# Binder edits against bleomycin resistance protein

The target is bacterial bleomycin resistance protein.

Target sequence: MRPFLPAKDFDHSKRFYEALGFEKTLDGEVAIFNAGSGGFILQRYFHEEWAANCMMQLMVDDLAAWWEHIESLELSERFGVPPPRAPAMQPWGLLIAYVVDPAGVLWHVAQRRDGAKHDR

Starting binder: SETEEVFEEFKKLAEENGMALERDEERDTFTYYMVVDGEPADFQDTFRGLDNLKFFLKFFKKLVDYFN

All structures and binding outcomes here are computed predictions, with no measured affinities behind them.

## The pairing strand and its surroundings

Q: The binder's third strand pairs with a target strand, and its Asp45 rests against target Met56. What does D45V do?

A: Predicted binding is much stronger, and this variant becomes the incumbent, the design that further edits build on. Val45 keeps target Met56 and adds Pro3. Valine favors strands and probably suits these nonpolar neighbors better than a short, charged side chain.

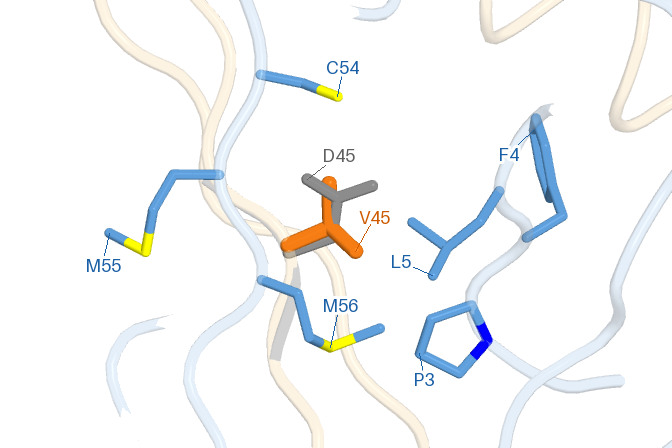
D45V near target Pro3 and Met56, with the old side chain gray, the new one orange and target residues blue. Dashes in these pictures mark polar contacts in a single prediction; the text counts only contacts that most of the models share.

Q: Binder loop residues Val36 and Ala41 graze target Ser37, Asp42 bonds to target Met59 through the backbone, and Phe43 fills a target pocket including Phe22, Ala35, Leu58 and Trp107. How does V36I/A41L/D42V/F43L fare?

A: The modelled interface deteriorates sharply, so the incumbent stays. Val42 keeps the backbone bond, while Leu43 gains target Pro3 but loses Phe22, Ala35 and Gly38. Making the loop more hydrophobic may be costly, though no single edit can be blamed.

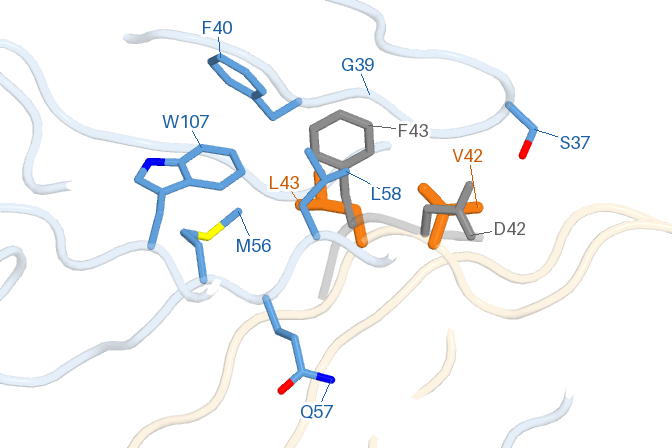
F43L and D42V beside target Ser37, Leu58 and Trp107.

Q: Phe43 occupies that pocket. On the binder's second helix, Asn52 brushes target Glu49 and Asn53, Phe56 meets target Phe4, Trp50 and Cys54, and Phe59 meets target Phe4, Gln43 and Tyr45. What follows from F43I/N52M/F56M/F59Q?

A: The variant is predicted to bind more tightly, and all four edits carry forward. Ile43 retains target Leu58 and Trp107 and adds Pro3, Met52 lies against target Trp50 and Asn53, and the new Met56 and Gln59 both keep target Phe4. A strand-favoring isoleucine or methionine's longer reach could be responsible, but their effects are not separated.

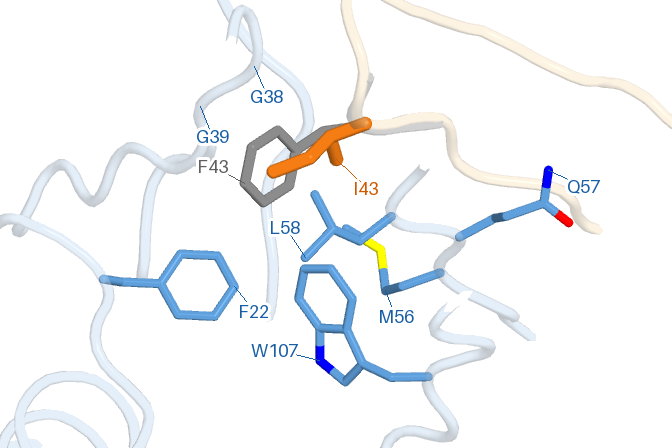
F43I among target Phe22, Gly39, Leu58 and Trp107.

Q: Tyr32, on the binder's second strand, contacts target Pro3 and Phe4. What is the effect of Y32L?

A: The modelled interface improves, and Leu32 joins the incumbent. It touches only target Phe4, so added contact cannot explain the gain. Perhaps a smaller side chain without a hydroxyl fits this nonpolar spot more easily.

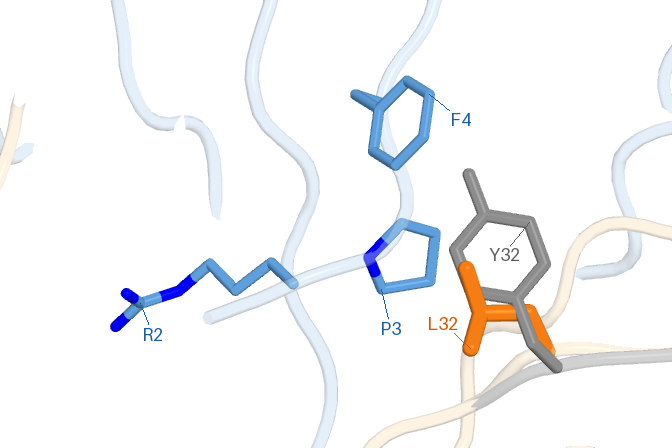
Y32L beside target Arg2, Pro3 and Phe4.

Q: Gln44, on the binder's pairing strand, lies against target Gln57 and shares a backbone hydrogen bond with it. What happens with Q44T?

A: Predicted binding is about the same, and Gln44 stays. Thr44 loses the packing but preserves the bond, suggesting that the backbone matters most here.

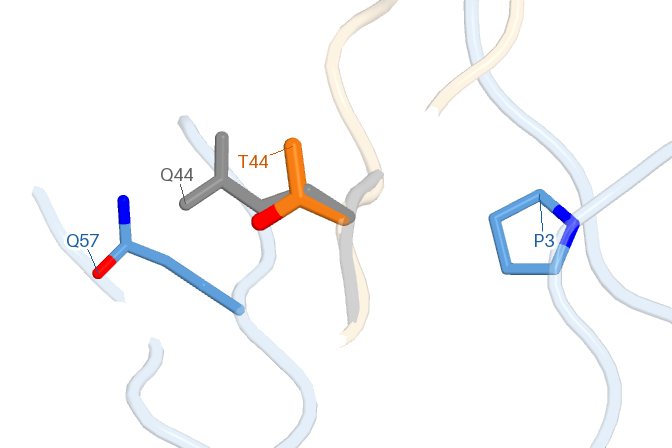
Q44T with target Pro3 and Gln57.

Q: Binder Pro40 skims target Ser37 and Arg120, Asp42 hydrogen-bonds to target Ser37 and Met59, Ile43 sits in the pocket, and Phe47 touches target Cys54. What does P40I/D42W/I43A/F47I do?

A: This is expected to be a far weaker binder and is set aside. The binder shifts, with Trp42 lying against target Pro3, Met55, Met56 and Gln57. Ala43 is out of the pocket, and Ile40 and Ile47 make no lasting contact. Losing both the loop's bonds and the pocket anchor plausibly unseats the strand.

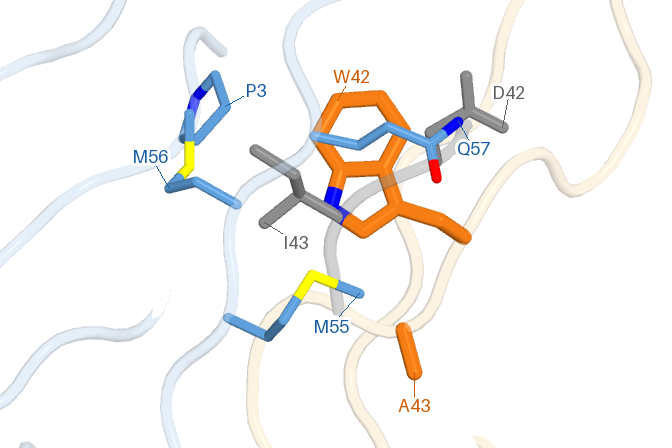
D42W and I43A near target Pro3, Met55 and Gln57, with the old binder superimposed on the new pose.

Q: Binder Met34 touches target Arg2, Ile43 holds the pocket, Thr46 pairs with the backbone of target Met55, and Tyr66 meets target Glu29. How does M34P/I43N/T46H/Y66L compare?

A: Predicted binding is weaker, leaving the incumbent in place. Asn43 bonds to the backbone of target Gly39 but loses Phe40, Leu58 and Trp107. Pro34 moves to target Pro3, while His46 and Leu66 keep their partners. A polar pocket residue and a proline within a strand are both plausible costs.

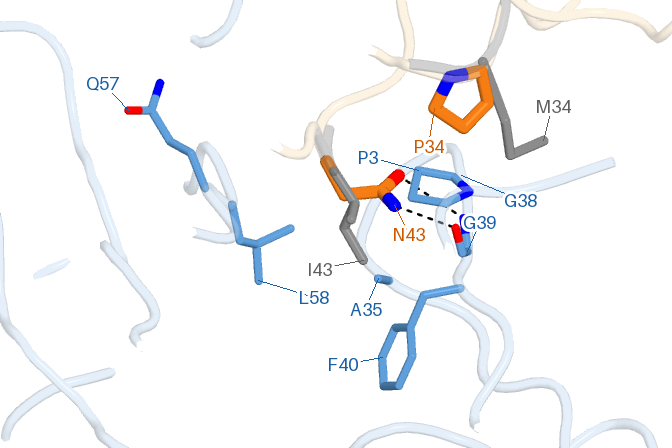
I43N and M34P near target Pro3, Gly39 and Leu58.

## The helices, the pocket and the target's N-terminus

Q: Phe67, at the end of the binder's second helix, rests on target Leu26, Ile32 and Ile41. What comes of F67L?

A: The modelled interface is about as good as before, and Phe67 remains. Leu67 only grazes target Met1 and Ile41, so the ring's contacts at this edge appear dispensable.

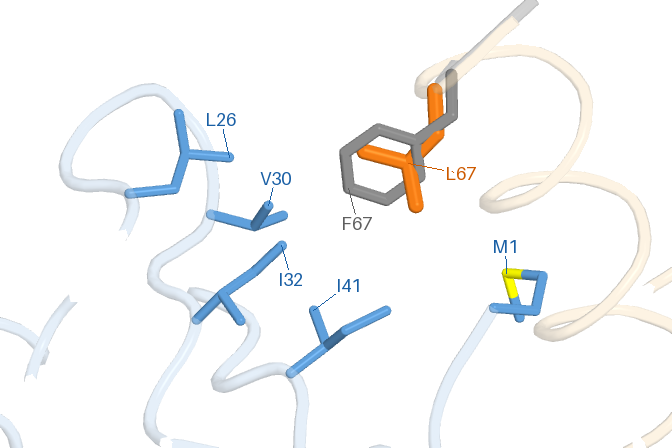
F67L near target Leu26, Ile32 and Ile41.

Q: Asn17, on the binder's first helix, touches target Met1. What does N17I do?

A: Predicted binding hardly moves, and the edit is not kept. Ile17 touches the same methionine, where extra hydrophobicity apparently offers little.

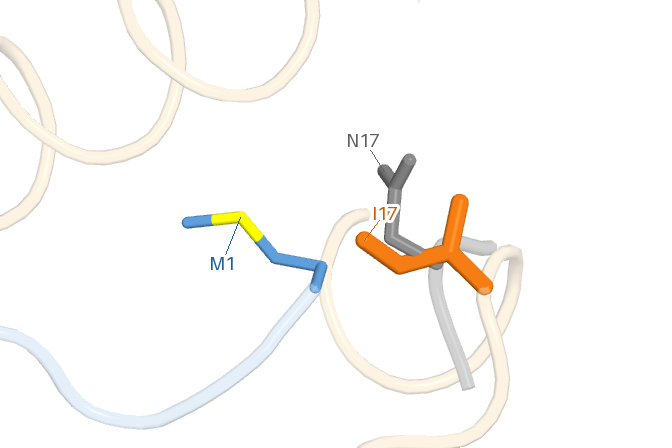
N17I beside target Met1.

Q: Binder Ile43 contacts target Pro3, Gly38, Gly39, Phe40, Leu58 and Trp107. How does I43W fare?

A: The variant is predicted to bind far more weakly, so Ile43 stays. Trp43 reaches target Phe22 and bonds to the backbones of Ala35 and Gly38. However, binder Asp42 trades its bonds to target Ser37 for a purely backbone pairing, and binder Val45 loses target Met56. The bulky ring probably displaces its neighbors, a cost its own contacts cannot repay.

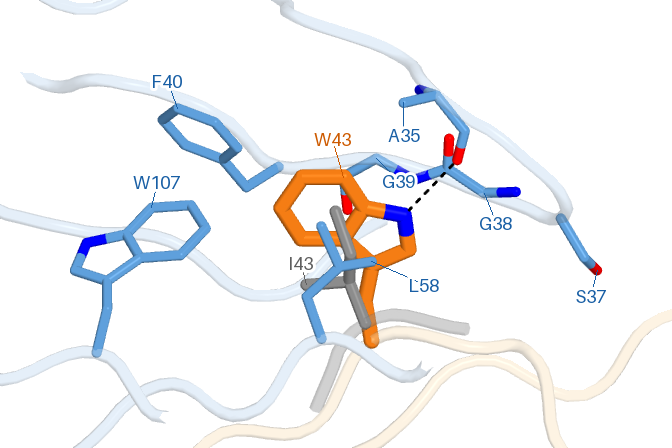
I43W among target Ala35, Gly38, Leu58 and Trp107.

Q: Binder Pro40 skims target Ser37, and Thr46 pairs with target Met55. On the binder's second helix, Met56 meets target Phe4, Trp50 and Cys54, and Val64 meets target Met1. What about P40K/T46V/M56I/V64I?

A: Expected binding is essentially unchanged, as is the incumbent. The new residues keep much the same partners, with Val46 also leaning on target Met55. The edits may each matter little, or their effects may cancel.

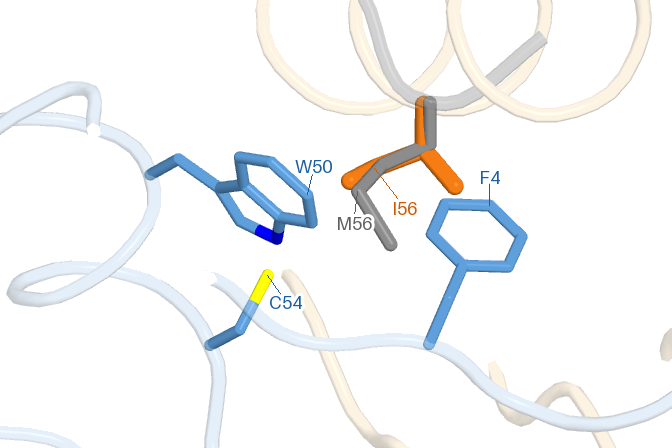
M56I against target Phe4, Trp50 and Cys54.

Q: Met19, on the binder's first strand, lies along target Met1, Arg2 and Pro3. What results from M19F?

A: Predicted binding is much weaker, and Met19 is retained. Phe19 has the same partners, but binder Leu32, Gln44 and Met52 lose their packing against target Phe4, Gln57 and Trp50, respectively. A rigid ring may force adjustments across the interface that flexible methionine avoids.

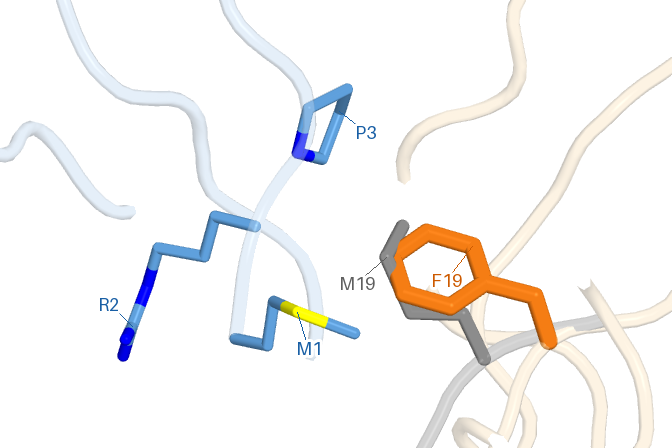
M19F along target Met1, Arg2 and Pro3.

Q: Met34, on the binder's second strand, leans on target Arg2. What does M34Q do?

A: The variant is predicted to bind about equally well and is not adopted. Gln34 makes only glancing contact with the target's first three residues, Gly38 and Gly39, which suggests that methionine's packing here contributes little.

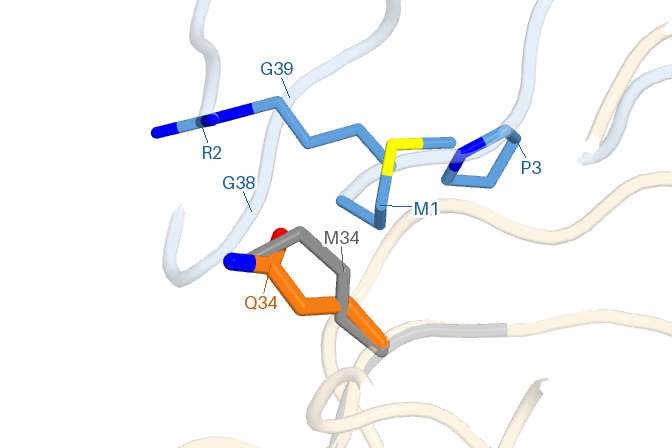
M34Q near target Arg2, Pro3 and Gly38.

Q: Binder Leu32, Gln59 and Phe60 all touch target Phe4, while binder Phe60 and Val64 touch target Met1. How does L32F/Q59F/F60L/V64L compare?

A: The modelled interface deteriorates, and the incumbent stands. Phe32 adds target Pro3, Phe59 adds target Gln43, Tyr45 and Trp50, and both leucines keep the old partners. Binder Asn17, Met19 and Asp42 each lose some packing. Restoring a ring at position 32 may undo the benefit of Y32L, though the other edits could contribute.

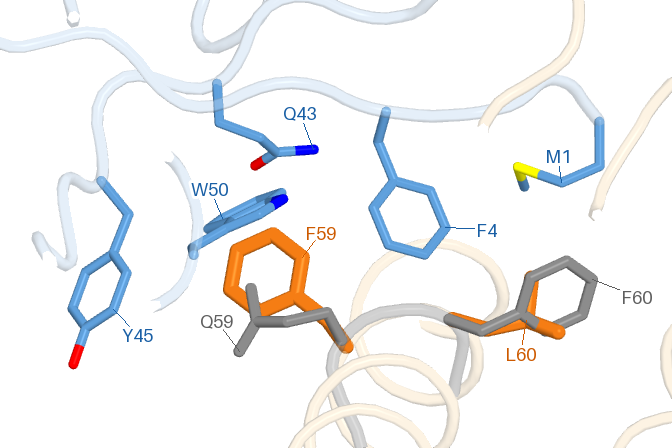
Q59F and F60L near target Met1, Phe4, Tyr45 and Trp50.

## Side chains along the pairing strand

Q: Binder Ile43 sits against target Gly39, Leu58, Trp107 and their pocket neighbors. What does I43L do alone?

A: Predicted binding is comparable, so Ile43 remains. Leu43 keeps those three and exchanges target Pro3 and Gly38 for Ala35 and Met56. The pocket seems to accept either isomer, hinting that the loop edits were the larger problem in V36I/A41L/D42V/F43L.

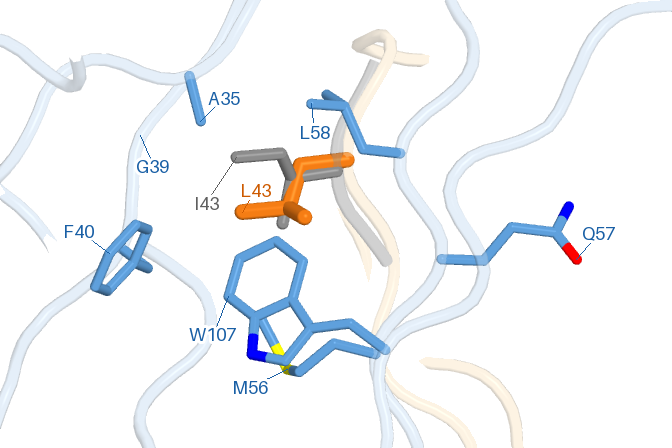
I43L among target Ala35, Phe40, Leu58 and Trp107.

Q: Binder Val45 touches target Pro3, Cys54 and Met56. What happens with V45E?

A: The modelled interface holds roughly steady, and Val45 stays. Glu45 keeps target Pro3 and Met56 and hydrogen-bonds to the backbone of Phe4. Charge alone therefore seems not to explain aspartate's poor showing. Glutamate's extra carbon may let it pack while reaching a polar partner.

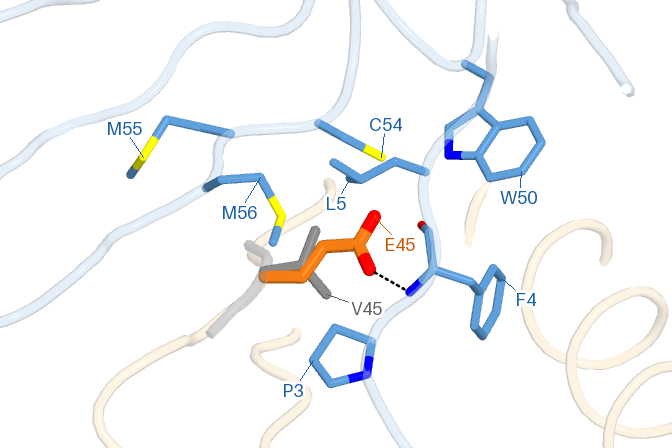
V45E beside target Pro3, Phe4 and Met56.

Q: Binder Met19 lines the target's N-terminus, Ile43 fills the pocket, Val45 meets target Pro3, Cys54 and Met56, and Leu63 meets target Met1, Phe4, Ile41 and Gln43. What follows from M19A/I43V/V45Y/L63M?

A: The result is expected to be a much weaker binder and is dropped. Ala19 has no stable contact, Val43 loses target Pro3, Phe40 and Leu58, and Met63 loses target Ile41 and Gln43. Tyr45 adds target Leu5. Underfilling at positions 19 and 43 is a plausible cause, but crowding by tyrosine cannot be excluded.

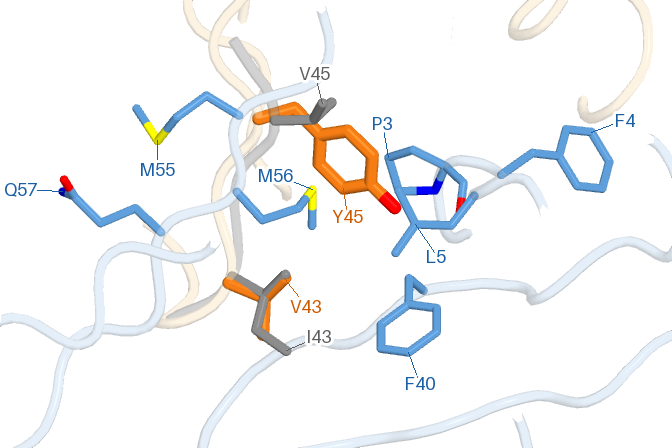
I43V and V45Y near target Pro3, Leu5, Phe40 and Met56.

Q: Binder Thr46 shares a backbone hydrogen bond with target Met55. How does T46V fare alone?

A: It is predicted to bind more weakly, and Thr46 is kept. Val46 preserves the bond and adds packing against target Met55, while binder Gln44 loses packing against target Gln57. These contacts do not clearly explain the decline. The other edits in P40K/T46V/M56I/V64I may have offset it.

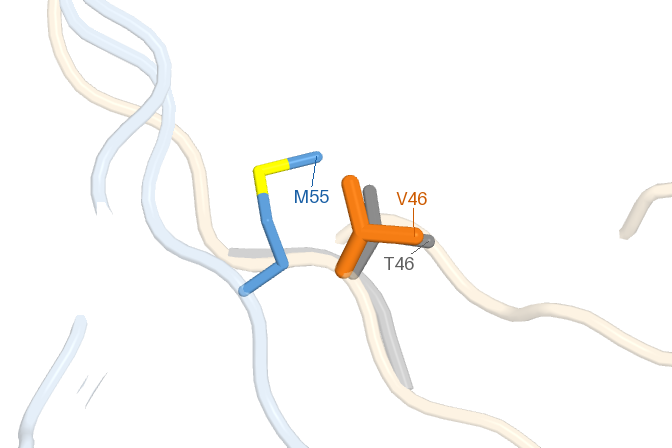
T46V beside target Met55.

## The whole interface

The best design overall carries Y32L/F43I/D45V/N52M/F56M/F59Q. It is predicted to bind far more tightly than the start, and its interface is modelled with confidence.

Final binder: SETEEVFEEFKKLAEENGMALERDEERDTFTLYMVVDGEPADIQVTFRGLDMLKFMLKQFKKLVDYFN

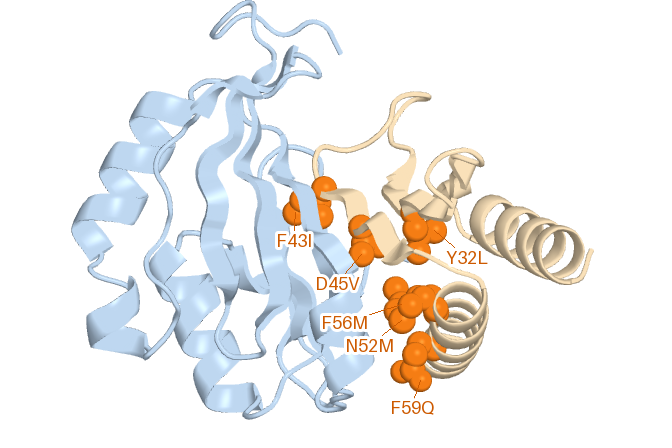
The final complex, with the target pale blue, the binder pale orange and side chains that differ from the start as orange spheres.

The predictions favor a binder whose positions 42, 44 and 46 pair through the backbone with target Met59, Gln57 and Met55. Binder Asp42 also bonds to target Ser37, and threonine is preferred to valine at 46. Position 43 is best served by isoleucine or leucine reaching target Leu58 and Trp107. Position 45 favors a side chain that covers target Pro3 and Met56, as valine and glutamate both do.

Around the target's N-terminus, the models prefer flexible methionine at binder position 19 and leucine over tyrosine at 32. The binder's second helix supplies a mostly nonpolar face against target Met1, Phe4 and Trp50. Binder positions 17, 34, 44 and 67 tolerate the single edits tried.

The predictions argue against tryptophan at 43, phenylalanine at 19 and aspartate at 45. Small or polar residues at 43 and hydrophobic replacements for Asp42 also look unfavorable, although they appear only in combined edits. Throughout, a side chain that fits without disturbing its neighbors seems to count for more than one that adds contacts.